# Changing a nanobody loop by loop against a ZP domain-containing protein

The target is a ZP domain-containing protein from the mussel Dreissena polymorpha, and the sequence used here may be only one domain of it. ZP domains occur in many extracellular proteins, where they often help build filaments and matrices. The binder is a nanobody, a single antibody domain that reaches its target mostly through three variable loops: CDR1, CDR2 and CDR3.

Target sequence: MRTTLRAPTHEPAETDSITFQFQPLTFHLLVKTHPDKMTYNCYIAALSDSEHAQIHTDAGMRAVELRILAALGSATAVTDVSTLDKHDVTTCTAHFSMQPHYFTITV

Starting nanobody, the first parent sequence: QVQLVETGGGLVQAGGSLRLSCVASGGTDGIVFMGWFRQAPGKERDFVAGIILEGGKTYYQDSVKGRFTISRDNAKNTVYLQMNSLKPEDTAVYYCKAIWRPSGVRFIYKNVWGRGTLVTVSS

The two are predicted to dock like this:
Amino acid sequence: MRTTLRAPTHEPAETDSITFQFQPLTFHLLVKTHPDKMTYNCYIAALSDSEHAQIHTDAGMRAVELRILAALGSATAVTDVSTLDKHDVTTCTAHFSMQPHYFTITV
Amino acid sequence: QVQLVETGGGLVQAGGSLRLSCVASGGTDGIVFMGWFRQAPGKERDFVAGIILEGGKTYYQDSVKGRFTISRDNAKNTVYLQMNSLKPEDTAVYYCKAIWRPSGVRFIYKNVWGRGTLVTVSS
């Protein structure tokens, strides 16, 4: 059964976490955010070849994290979740109490 | 722990200018990004402009390019949004956002938002 949530209102949150997780099967960097108690976002970010080659180093990981952090506000919303790779979706939906809103970030 | 205070909002005629300020306090050493978002009544909060503090690279929503400029002072705890050629559609509550990295933690960053400052652009 597919559940569609309304686009979240962007009410100010005092603080929320931004968590990065590398998906080795899709070579994407997933970003999970909870801007409020009712909203869960999952961003699926593509890596360039050079970023992928350096992701295993501390400096390489930090550099790609900064690029993606700067892109969160302009990420592309996904309207058809069936276009996403199942490995990314499964990782994003590990918390079954909330349906994520999905976004993509290109290189 | 990080706290943000916005100032500089107000009422201005179309074509006018305003300068918004956002002052960060309370453990600011880990801040990596500061930016501005806005929310008009009945609309979602939209990105306006942002700056990566290391290196100073700036980012803008297309609708504000050439009219708005984000900058920071040398103290690194304050960012500004210079808003020129204001239009009625720029009317919104403007929110400052910071992203910071907790010490000793990998792969995790924290958002913090200010309470917002109202900008009203009259025709």
């Amino acid at each position: 059964m597919r559940t569609t949530l309304r686009a979240p209102t962007h009410e100010p949150a005092e603080t929320d976490s931004i968590t990065f997780q590398f998906q080795p099967l899709t070579f994407h960097l997933l970003v999970k955010t909870h801007p409020d108690k009712m909203t869960y976002n999952c961003y699926i970010a593509a890596l360039s070849d050079s970023e992928h080659a350096q992701i295993h180093t501390d400096a390489g990981m930090r550099a790609v994290e900064l690029r993606i952090l700067a892109a969160l506000g302009s990420a592309t919303a996904v309207t058809d979740v069936s276009t996403l790779d199942k490995h990314d979706v499964t990782t994003c939906t590990a918390h079954f109490s909330m349906q994520p809103h999905y976004f993509t970030i290109t290189v | 722990q990080v706290q943000l205070v916005e100032t500089g909002g107000g009422l201005v005629q179309a074509g006018g200018s305003l300068r918004l300020s956002c002052v960060a306090s309370g453990g600011t050493d880990g801040i990596v990004f500061m930016g501005w978002f806005r929310q008009a009544p009945g609309k979602e909060r939209d990105f306006v402009a942002g700056i990566i503090l290391e290196g100073g690279k700036t980012y803008y929503q297309d609708s504000v390019k050439g009219r708005f400029t984000i900058s920071r002072d040398n103290a690194k705890n304050t960012v500004y949004l210079q808003m020129n050629s204001l239009k009625p559609e720029d009317t919104a509550v403007y929110y400052c956002k910071a992203i910071w990295r907790p010490s000793g933690v990998r792969f995790i960053y924290k958002n913090v938002w200010g309470r917002g400052t109202l900008v009203t652009v009259s025709s």

Residues are numbered sequentially along each chain as shown, not by an antibody scheme. All structures and binding effects below are computed, not measured, and may be mistaken.

The target's site has two main parts. One is a strand, Asp16 to Phe20, with an exposed backbone that can pair with another chain. The other is helical and mixes greasy residues (Met61, Leu66, Leu69, Ala70) with charged ones (Asp58, Arg62, Glu65). Gly73 sits in a loop at the edge.

In the starting model, the nanobody's CDR3 runs along the strand. Phe107, Tyr109 and Asn111 form backbone hydrogen bonds with target Phe20, Ile18 and Asp16. Binder Arg106 forms a salt bridge with target Asp58, while binder Arg101 lies close to target Arg62, which has the same charge. Val32 and Phe33 in CDR1, and Ile52 and Tyr59 in CDR2, cover Leu66 and Ala70. Framework residues Phe37 and Phe47 rest against Gly73.

Each trial changes one or two binder residues in the current parent sequence. A mutation is carried forward only if the new design is predicted to beat that parent.

## Trial 1: F107H

What happens when Phe107, in CDR3, becomes histidine? The mutation is predicted to be tolerated, with no real change, so the parent sequence stays as it is. Phe107 touches target Phe20 and Met61. His107 keeps the backbone hydrogen bond with Phe20 and the contact with Met61, gives up the side-chain packing on Phe20, and gains a hydrogen bond to Glu65. A polar contact probably makes up for a lost greasy one.

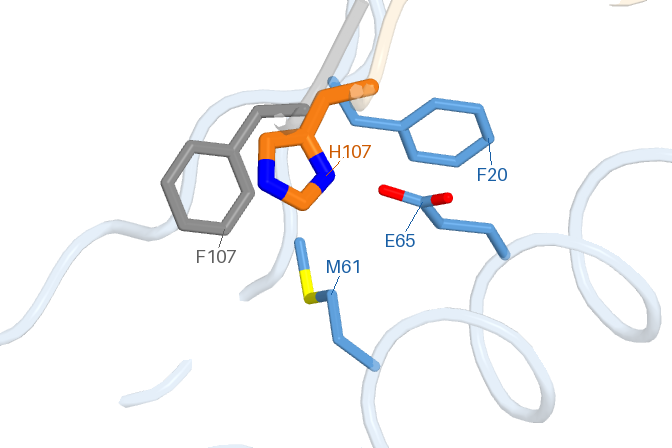
Close-up of F107H, with the old side chain in gray, the new one in orange and target residues Phe20, Met61 and Glu65 in blue. In every panel, a dashed line is a polar contact in that particular model; the discussion ignores those that don't recur across predictions.

## Trial 2: F33Y and F107G

Can CDR1 take a tyrosine at position 33 while CDR3 gives up its side chain at position 107? Together, F33Y and F107G are predicted to destabilize the complex, and the parent sequence is kept. Tyr33 still touches target Ala70, as Phe33 does. Gly107 holds the backbone hydrogen bond with Phe20 but loses all packing on Phe20 and Met61, since glycine has no side chain to offer. That loss is the likelier cause, but the binding pose also shifts and the pair is not separated.

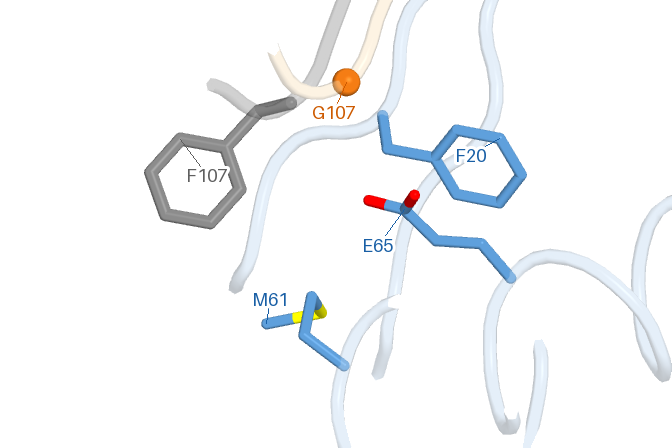
Close-up of F107G, with target residues Phe20, Met61 and Glu65.

## Trial 3: Y59I and Y109E

What if two tyrosines change at once, Tyr59 in CDR2 to isoleucine and Tyr109 in CDR3 to glutamate? The pair is computed to be highly unfavorable, and the parent sequence remains. Tyr59 covers target Ala70. Tyr109 does much more: it packs on Ile18, Phe20, Glu65 and Leu69 and hydrogen-bonds to Glu65. The model finds no reliable placement for the double mutant, so there are no new contacts to read. One plausible problem is that Glu109 brings a negative charge towards the target's own Glu65.

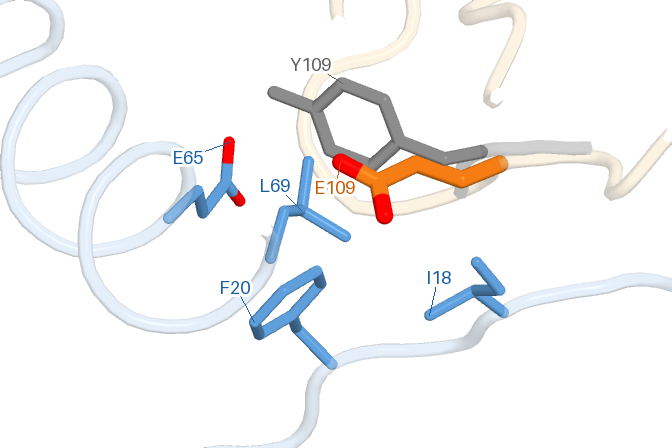
Close-up of Y109E, laid onto the earlier design's pose, with target residues Ile18, Phe20, Glu65 and Leu69.

## Trial 4: Y109F

Does Tyr109 need its hydroxyl group, or will the bare ring of phenylalanine do? Y109F alone is predicted to be severely damaging, so the parent sequence does not change. Phenylalanine keeps the aromatic ring but cannot make the side-chain hydrogen bond to target Glu65. Losing that bond is the simplest explanation, though the interface is no longer modelled with confidence and the remaining contacts cannot be checked.

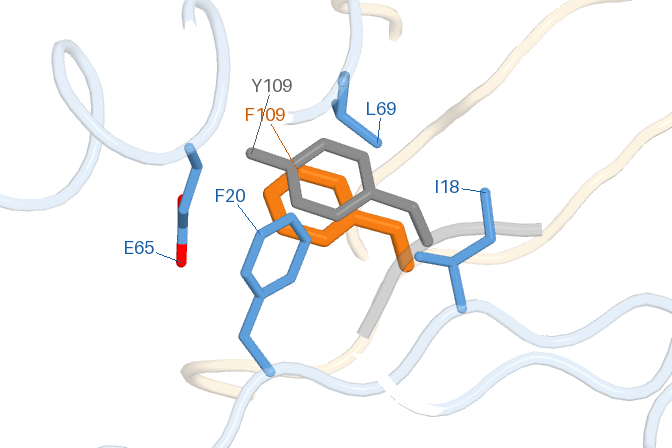
Close-up of Y109F, with target residues Ile18, Phe20, Glu65 and Leu69.

## Trial 5: F107L and Y109L

Could leucine, greasy but not aromatic, replace both Phe107 and Tyr109? The two mutations together are predicted to destabilize the complex strongly, and the parent sequence holds. In the parent, these neighbors cover target Ile18, Phe20, Met61 and Leu69, and Tyr109 also bonds to Glu65. Leucine offers neither a ring nor a polar group, which probably hurts here. With no dependable pose and both positions changed, the damage cannot be divided between them.

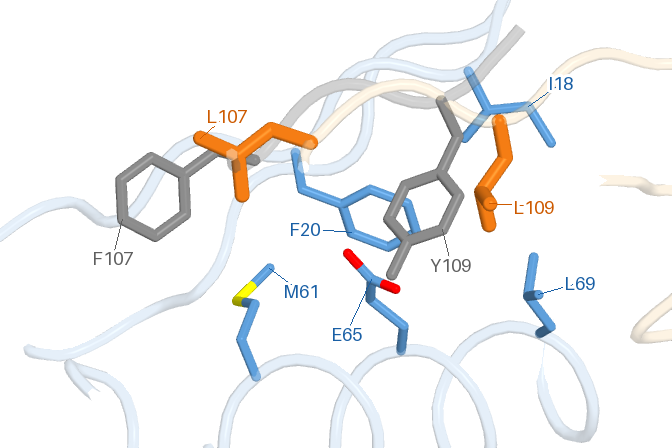
Close-up of Y109L and F107L, with target residues Ile18, Phe20, Met61, Glu65 and Leu69.

## Trial 6: R106Y and N111H

What follows if Arg106 becomes tyrosine and Asn111 becomes histidine, both in CDR3? This combination is computed to be far less favorable than the parent sequence, which stays in place. Arg106 forms a salt bridge with target Asp58, and tyrosine has no positive charge to replace it. Asn111 hydrogen-bonds to Asp16 and packs on Ile18. The lost charge pair is a reasonable suspect, but the model gives no trustworthy interface, and the share of N111H is unknown.

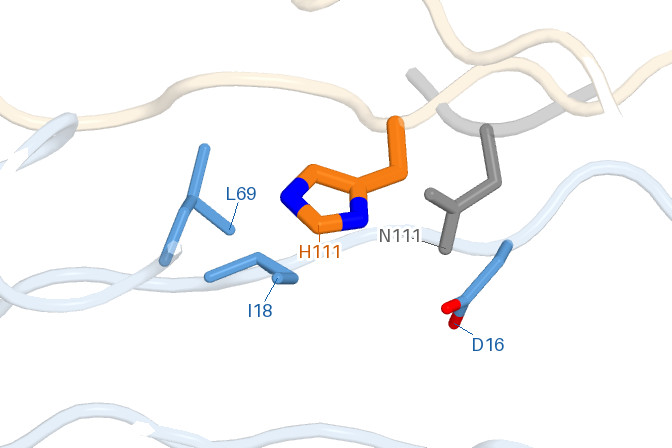
Close-up of N111H, with target residues Asp16, Ile18 and Leu69.

## Trial 7: F107I and V112K

How does the end of CDR3 respond to isoleucine at position 107 and lysine at position 112? The pair is predicted to be severely damaging, and the parent sequence is retained. Phe107 packs on target Phe20 and Met61, whereas Val112 only grazes Glu14 and Thr15. Isoleucine is greasy but lacks the flat ring of phenylalanine, which may matter against Phe20. No clear pose emerges, so the contribution of Lys112 stays open.

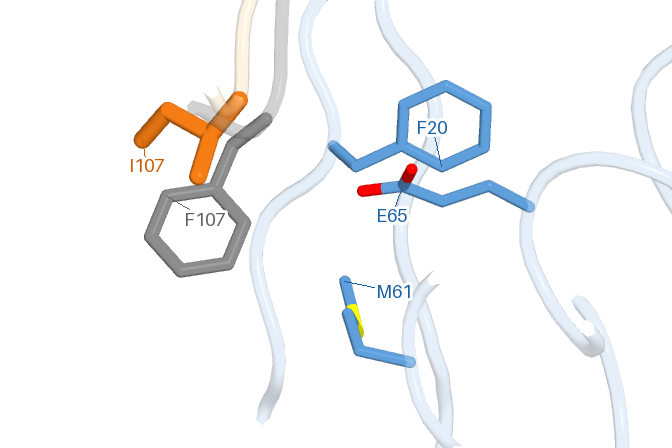
Close-up of F107I, with target residues Phe20, Met61 and Glu65.

## Trial 8: I108F

What does a larger, aromatic side chain do at position 108, where CDR3's Ile108 makes only slight contact with target Ser17, Ile18 and Thr19? I108F is predicted to stabilize the complex and becomes part of the parent sequence. Phe108 now packs on Ser17. The greater size of phenylalanine probably lets it cover more of the strand, although the pose also shifts, so this one contact may not be the whole story.

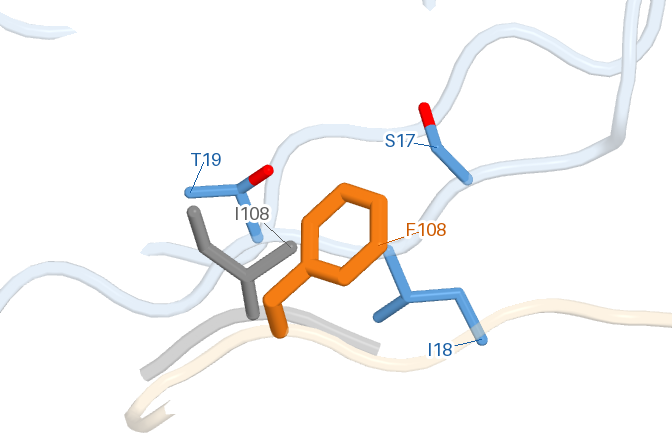
Close-up of I108F, with target residues Ser17, Ile18 and Thr19.

## Trial 9: I52R

Can CDR2 place an arginine at position 52, where Ile52 packs on target Leu66 and Ala70? I52R is computed to be strongly unfavorable, and the parent sequence, now with Phe108, goes on unchanged. A long, charged side chain is a poor match for two greasy neighbors, which likely explains the result. The new interface is not modelled confidently enough to show where Arg52 goes.

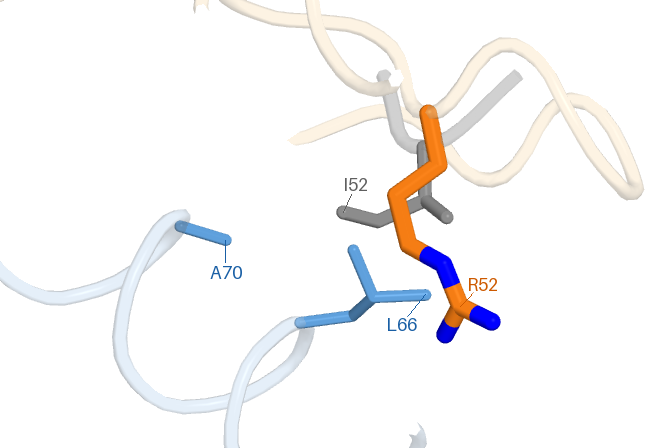
Close-up of I52R, with target residues Leu66 and Ala70.

## Trial 10: F107G and Y109F

With Phe108 in place, how do glycine at position 107 and phenylalanine at position 109 fare together? They are predicted to be damaging, and neither is carried forward. This time the pose can be read. Gly107 keeps its backbone hydrogen bond with target Phe20 but loses the packing on Phe20 and Met61. Phe109 keeps its backbone bond with Ile18 and all its packing, and loses only the hydrogen bond to Glu65. Both losses may contribute, and the trial does not weigh them.

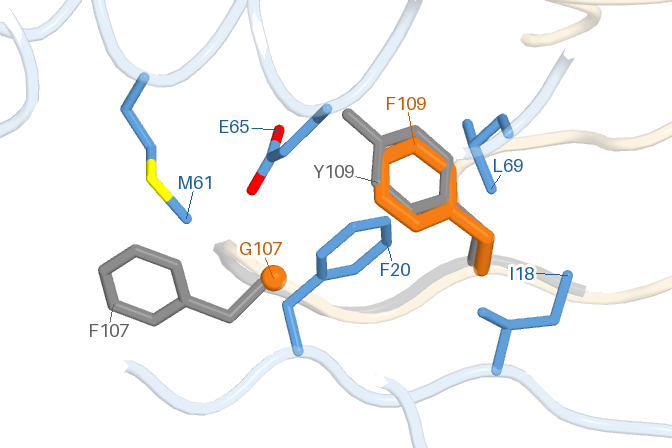
Close-up of Y109F and F107G, with target residues Ile18, Phe20, Met61, Glu65 and Leu69.

## Trial 11: F107H and N111A

What if histidine returns at position 107, now alongside alanine at position 111? The pair is predicted to be advantageous, and both mutations enter the parent sequence. His107 again swaps packing on target Phe20 for a hydrogen bond to Glu65 and keeps Met61. Ala111 drops the side-chain packing on Asp16 and Ile18 but holds the backbone bond with Asp16. Elsewhere, binder Trp100 now packs on Thr15 and Lys110 hydrogen-bonds to Ser17. These gains may account for the improvement, but N111A is never tested alone.

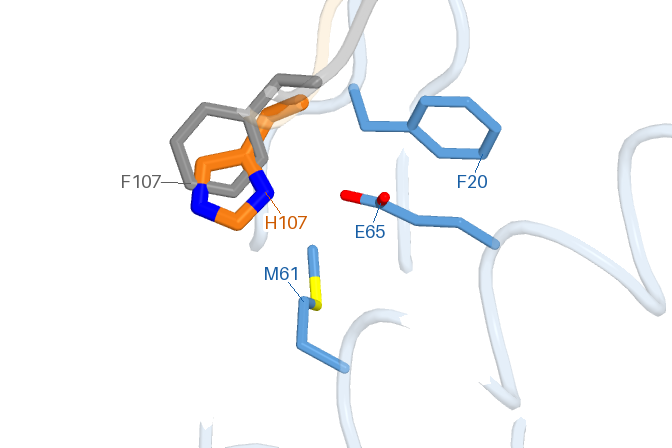
Close-up of F107H, with target residues Phe20, Met61 and Glu65.

## Trial 12: I52V and V112I

Is there anything to gain from trimming Ile52 to valine while enlarging Val112 to isoleucine? The combination is predicted to be neutral, so the parent sequence stands. Val52 still packs on target Leu66 but no longer reaches Ala70. Ile112 now packs on Ala13, which Val112 only brushes. Both swaps exchange one greasy side chain for another of similar size, and a small loss may simply offset a small gain.

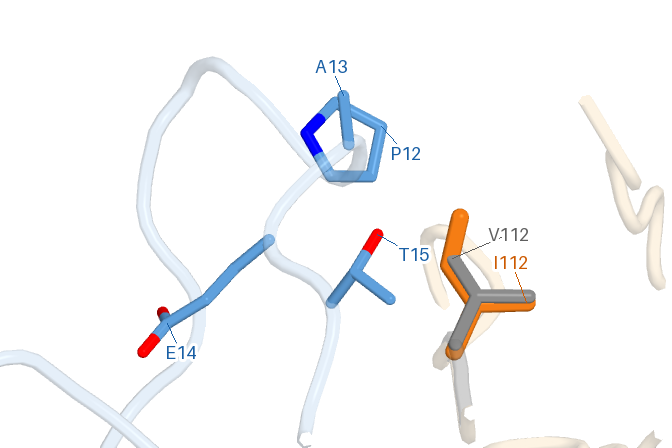
Close-up of V112I, with target residues Pro12, Ala13, Glu14 and Thr15.

## Trial 13: R101E and V105Y

What changes when Arg101, close to the like-charged target Arg62, becomes glutamate, and Val105 becomes tyrosine? Together they are computed to be favorable, and both join the parent sequence. Glu101 forms a salt bridge with Arg62, so a probable repulsion turns into an attraction. Position 105 has no steady contact with the target before or after. Phe108 also gains packing on Thr19. The contacts point to R101E, but the trial does not isolate it.

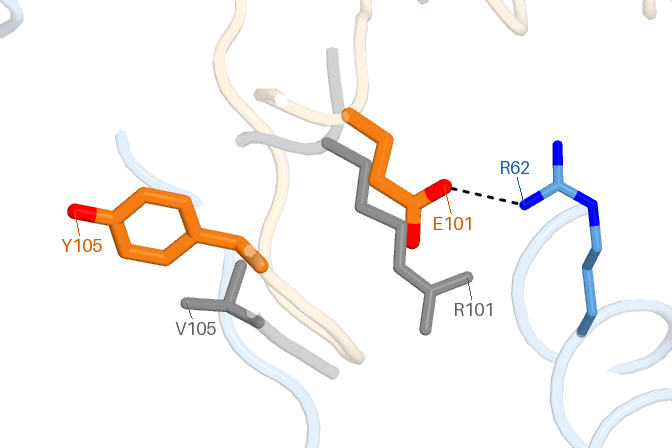
Close-up of R101E and V105Y, with target residue Arg62.

## Trial 14: Y59I

Does Tyr59, in CDR2, do anything that isoleucine cannot? Y59I on its own is predicted to destabilize the complex, and Tyr59 stays in the parent sequence. Both side chains pack on target Ala70, so the listed contacts do not explain the drop. The loss of the aromatic ring is one possible reason.

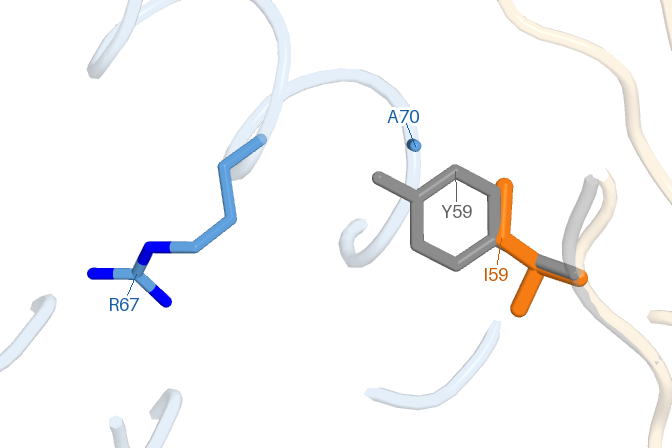
Close-up of Y59I, with target residues Arg67 and Ala70.

## Trial 15: E101Y and Y109F

Can tyrosine stand in for Glu101 while phenylalanine takes position 109? The pair is predicted to be severely damaging, and the parent sequence is untouched. Tyr101 has no negative charge to pair with target Arg62, and Phe109 cannot keep the side-chain hydrogen bond to Glu65. Either loss could matter, but the complex has no well-defined pose and the two effects stay entangled.

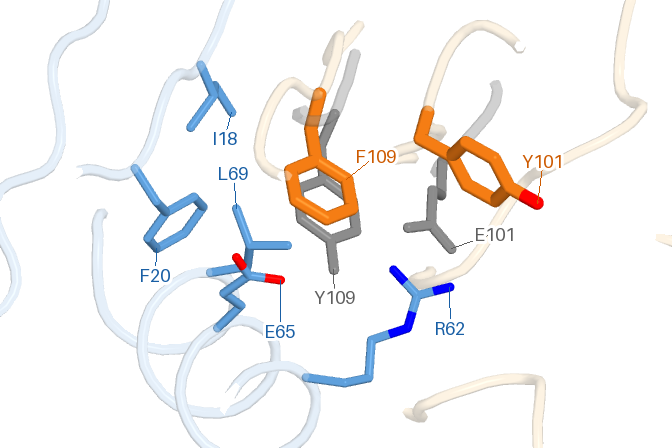
Close-up of Y109F and E101Y, with target residues Ile18, Phe20, Arg62, Glu65 and Leu69.

## Trial 16: Y59K

If isoleucine is one test of position 59, what does a long, positively charged lysine do there? Y59K is computed to be unfavorable, and the parent sequence keeps its tyrosine. Lys59 still touches target Ala70, so once more the contacts alone do not account for the result. Like isoleucine, lysine lacks an aromatic ring, which fits both trials without proving the point.

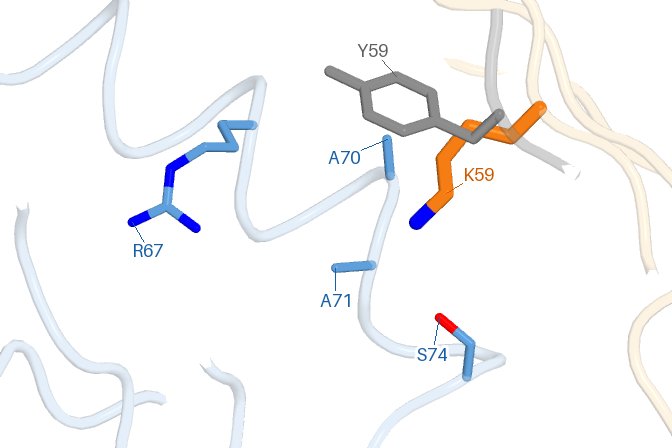
Close-up of Y59K, with target residues Arg67, Ala70, Ala71 and Ser74.

## Trial 17: K97H and Y109L

How does the interface respond to histidine at position 97 and leucine at position 109? The two mutations are predicted to destabilize the complex strongly, and the parent sequence is kept. His97 barely meets target Leu5, and Lys97 has no steady contact to lose. Leu109 keeps the backbone bond with Ile18 and packs on Ile18, Phe20 and Leu69, but loses both packing and hydrogen bonding at Glu65. Contacts from Val32, His107 and Lys110 to the target also disappear. The missing polar group at position 109 is a likely contributor.

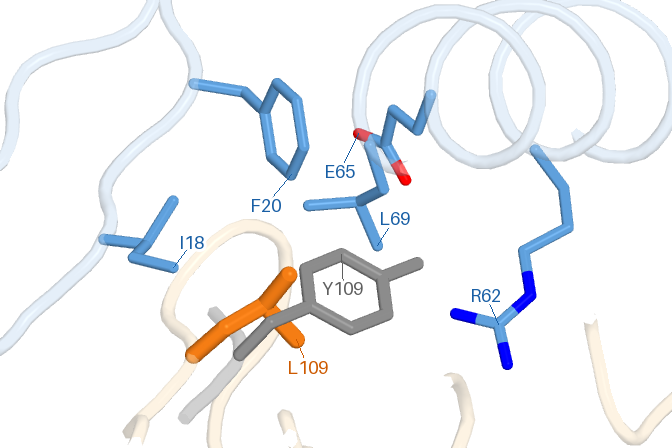
Close-up of Y109L, with target residues Ile18, Phe20, Arg62, Glu65 and Leu69.

## The final design

The best design is the parent sequence that emerges from trial 13. It carries R101E, V105Y, F107H, I108F and N111A, and is predicted to bind far better than the starting nanobody.

Final nanobody sequence: QVQLVETGGGLVQAGGSLRLSCVASGGTDGIVFMGWFRQAPGKERDFVAGIILEGGKTYYQDSVKGRFTISRDNAKNTVYLQMNSLKPEDTAVYYCKAIWEPSGYRHFYKAVWGRGTLVTVSS

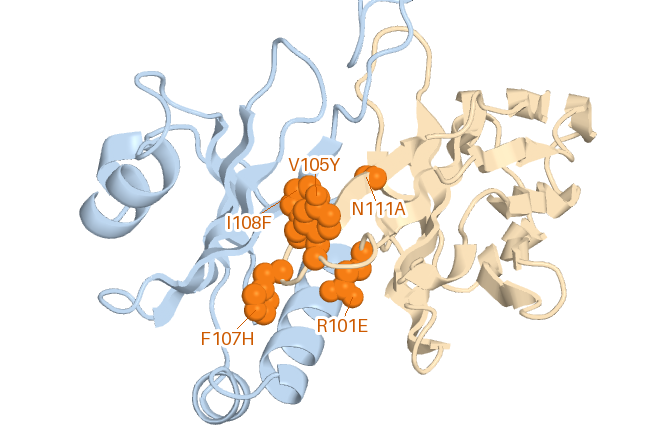
The whole final complex, with the target in pale blue, the binder in pale orange and the side chains that differ from the start as orange spheres.

## What this target wants from a binder

The predictions favor a CDR3 that pairs with the target's strand and also reaches its helical surface. Tyr109 is the clearest anchor. Every trial that replaces it, with phenylalanine, leucine or glutamate, is predicted to do worse, and Y109F does so alone. An aromatic ring with a polar group, able to pack and to hydrogen-bond to target Glu65, suits this position.

At position 107, phenylalanine and histidine perform about equally in the one direct comparison. Glycine, leucine and isoleucine appear only in losing pairs, so the case against them is suggestive. At position 108, a large aromatic side chain is favored over isoleucine. At position 111, alanine is acceptable in the best design, which suggests that the backbone bond with Asp16 matters more than the asparagine side chain.

Charge should complement the target. A negative residue at position 101 suits Arg62, though its benefit is seen only together with V105Y. Arg106 faces Asp58 and is probably best left positive, but its only replacement is tested alongside N111H.

In CDR2, position 52 wants a modest greasy side chain against Leu66 and Ala70: valine is tolerated in a pair, while arginine is predicted to be severely damaging. Position 59 favors tyrosine over isoleucine or lysine, for reasons the contacts leave unclear. Phe33, Phe37 and Phe47 complete the greasy edge near Ala70 and Gly73, but only Phe33 is varied, and never alone.

What to avoid, then, is a charge buried against the greasy patch, a like charge beside Arg62 or Glu65, and any swap that costs Tyr109 its ring or its polar group.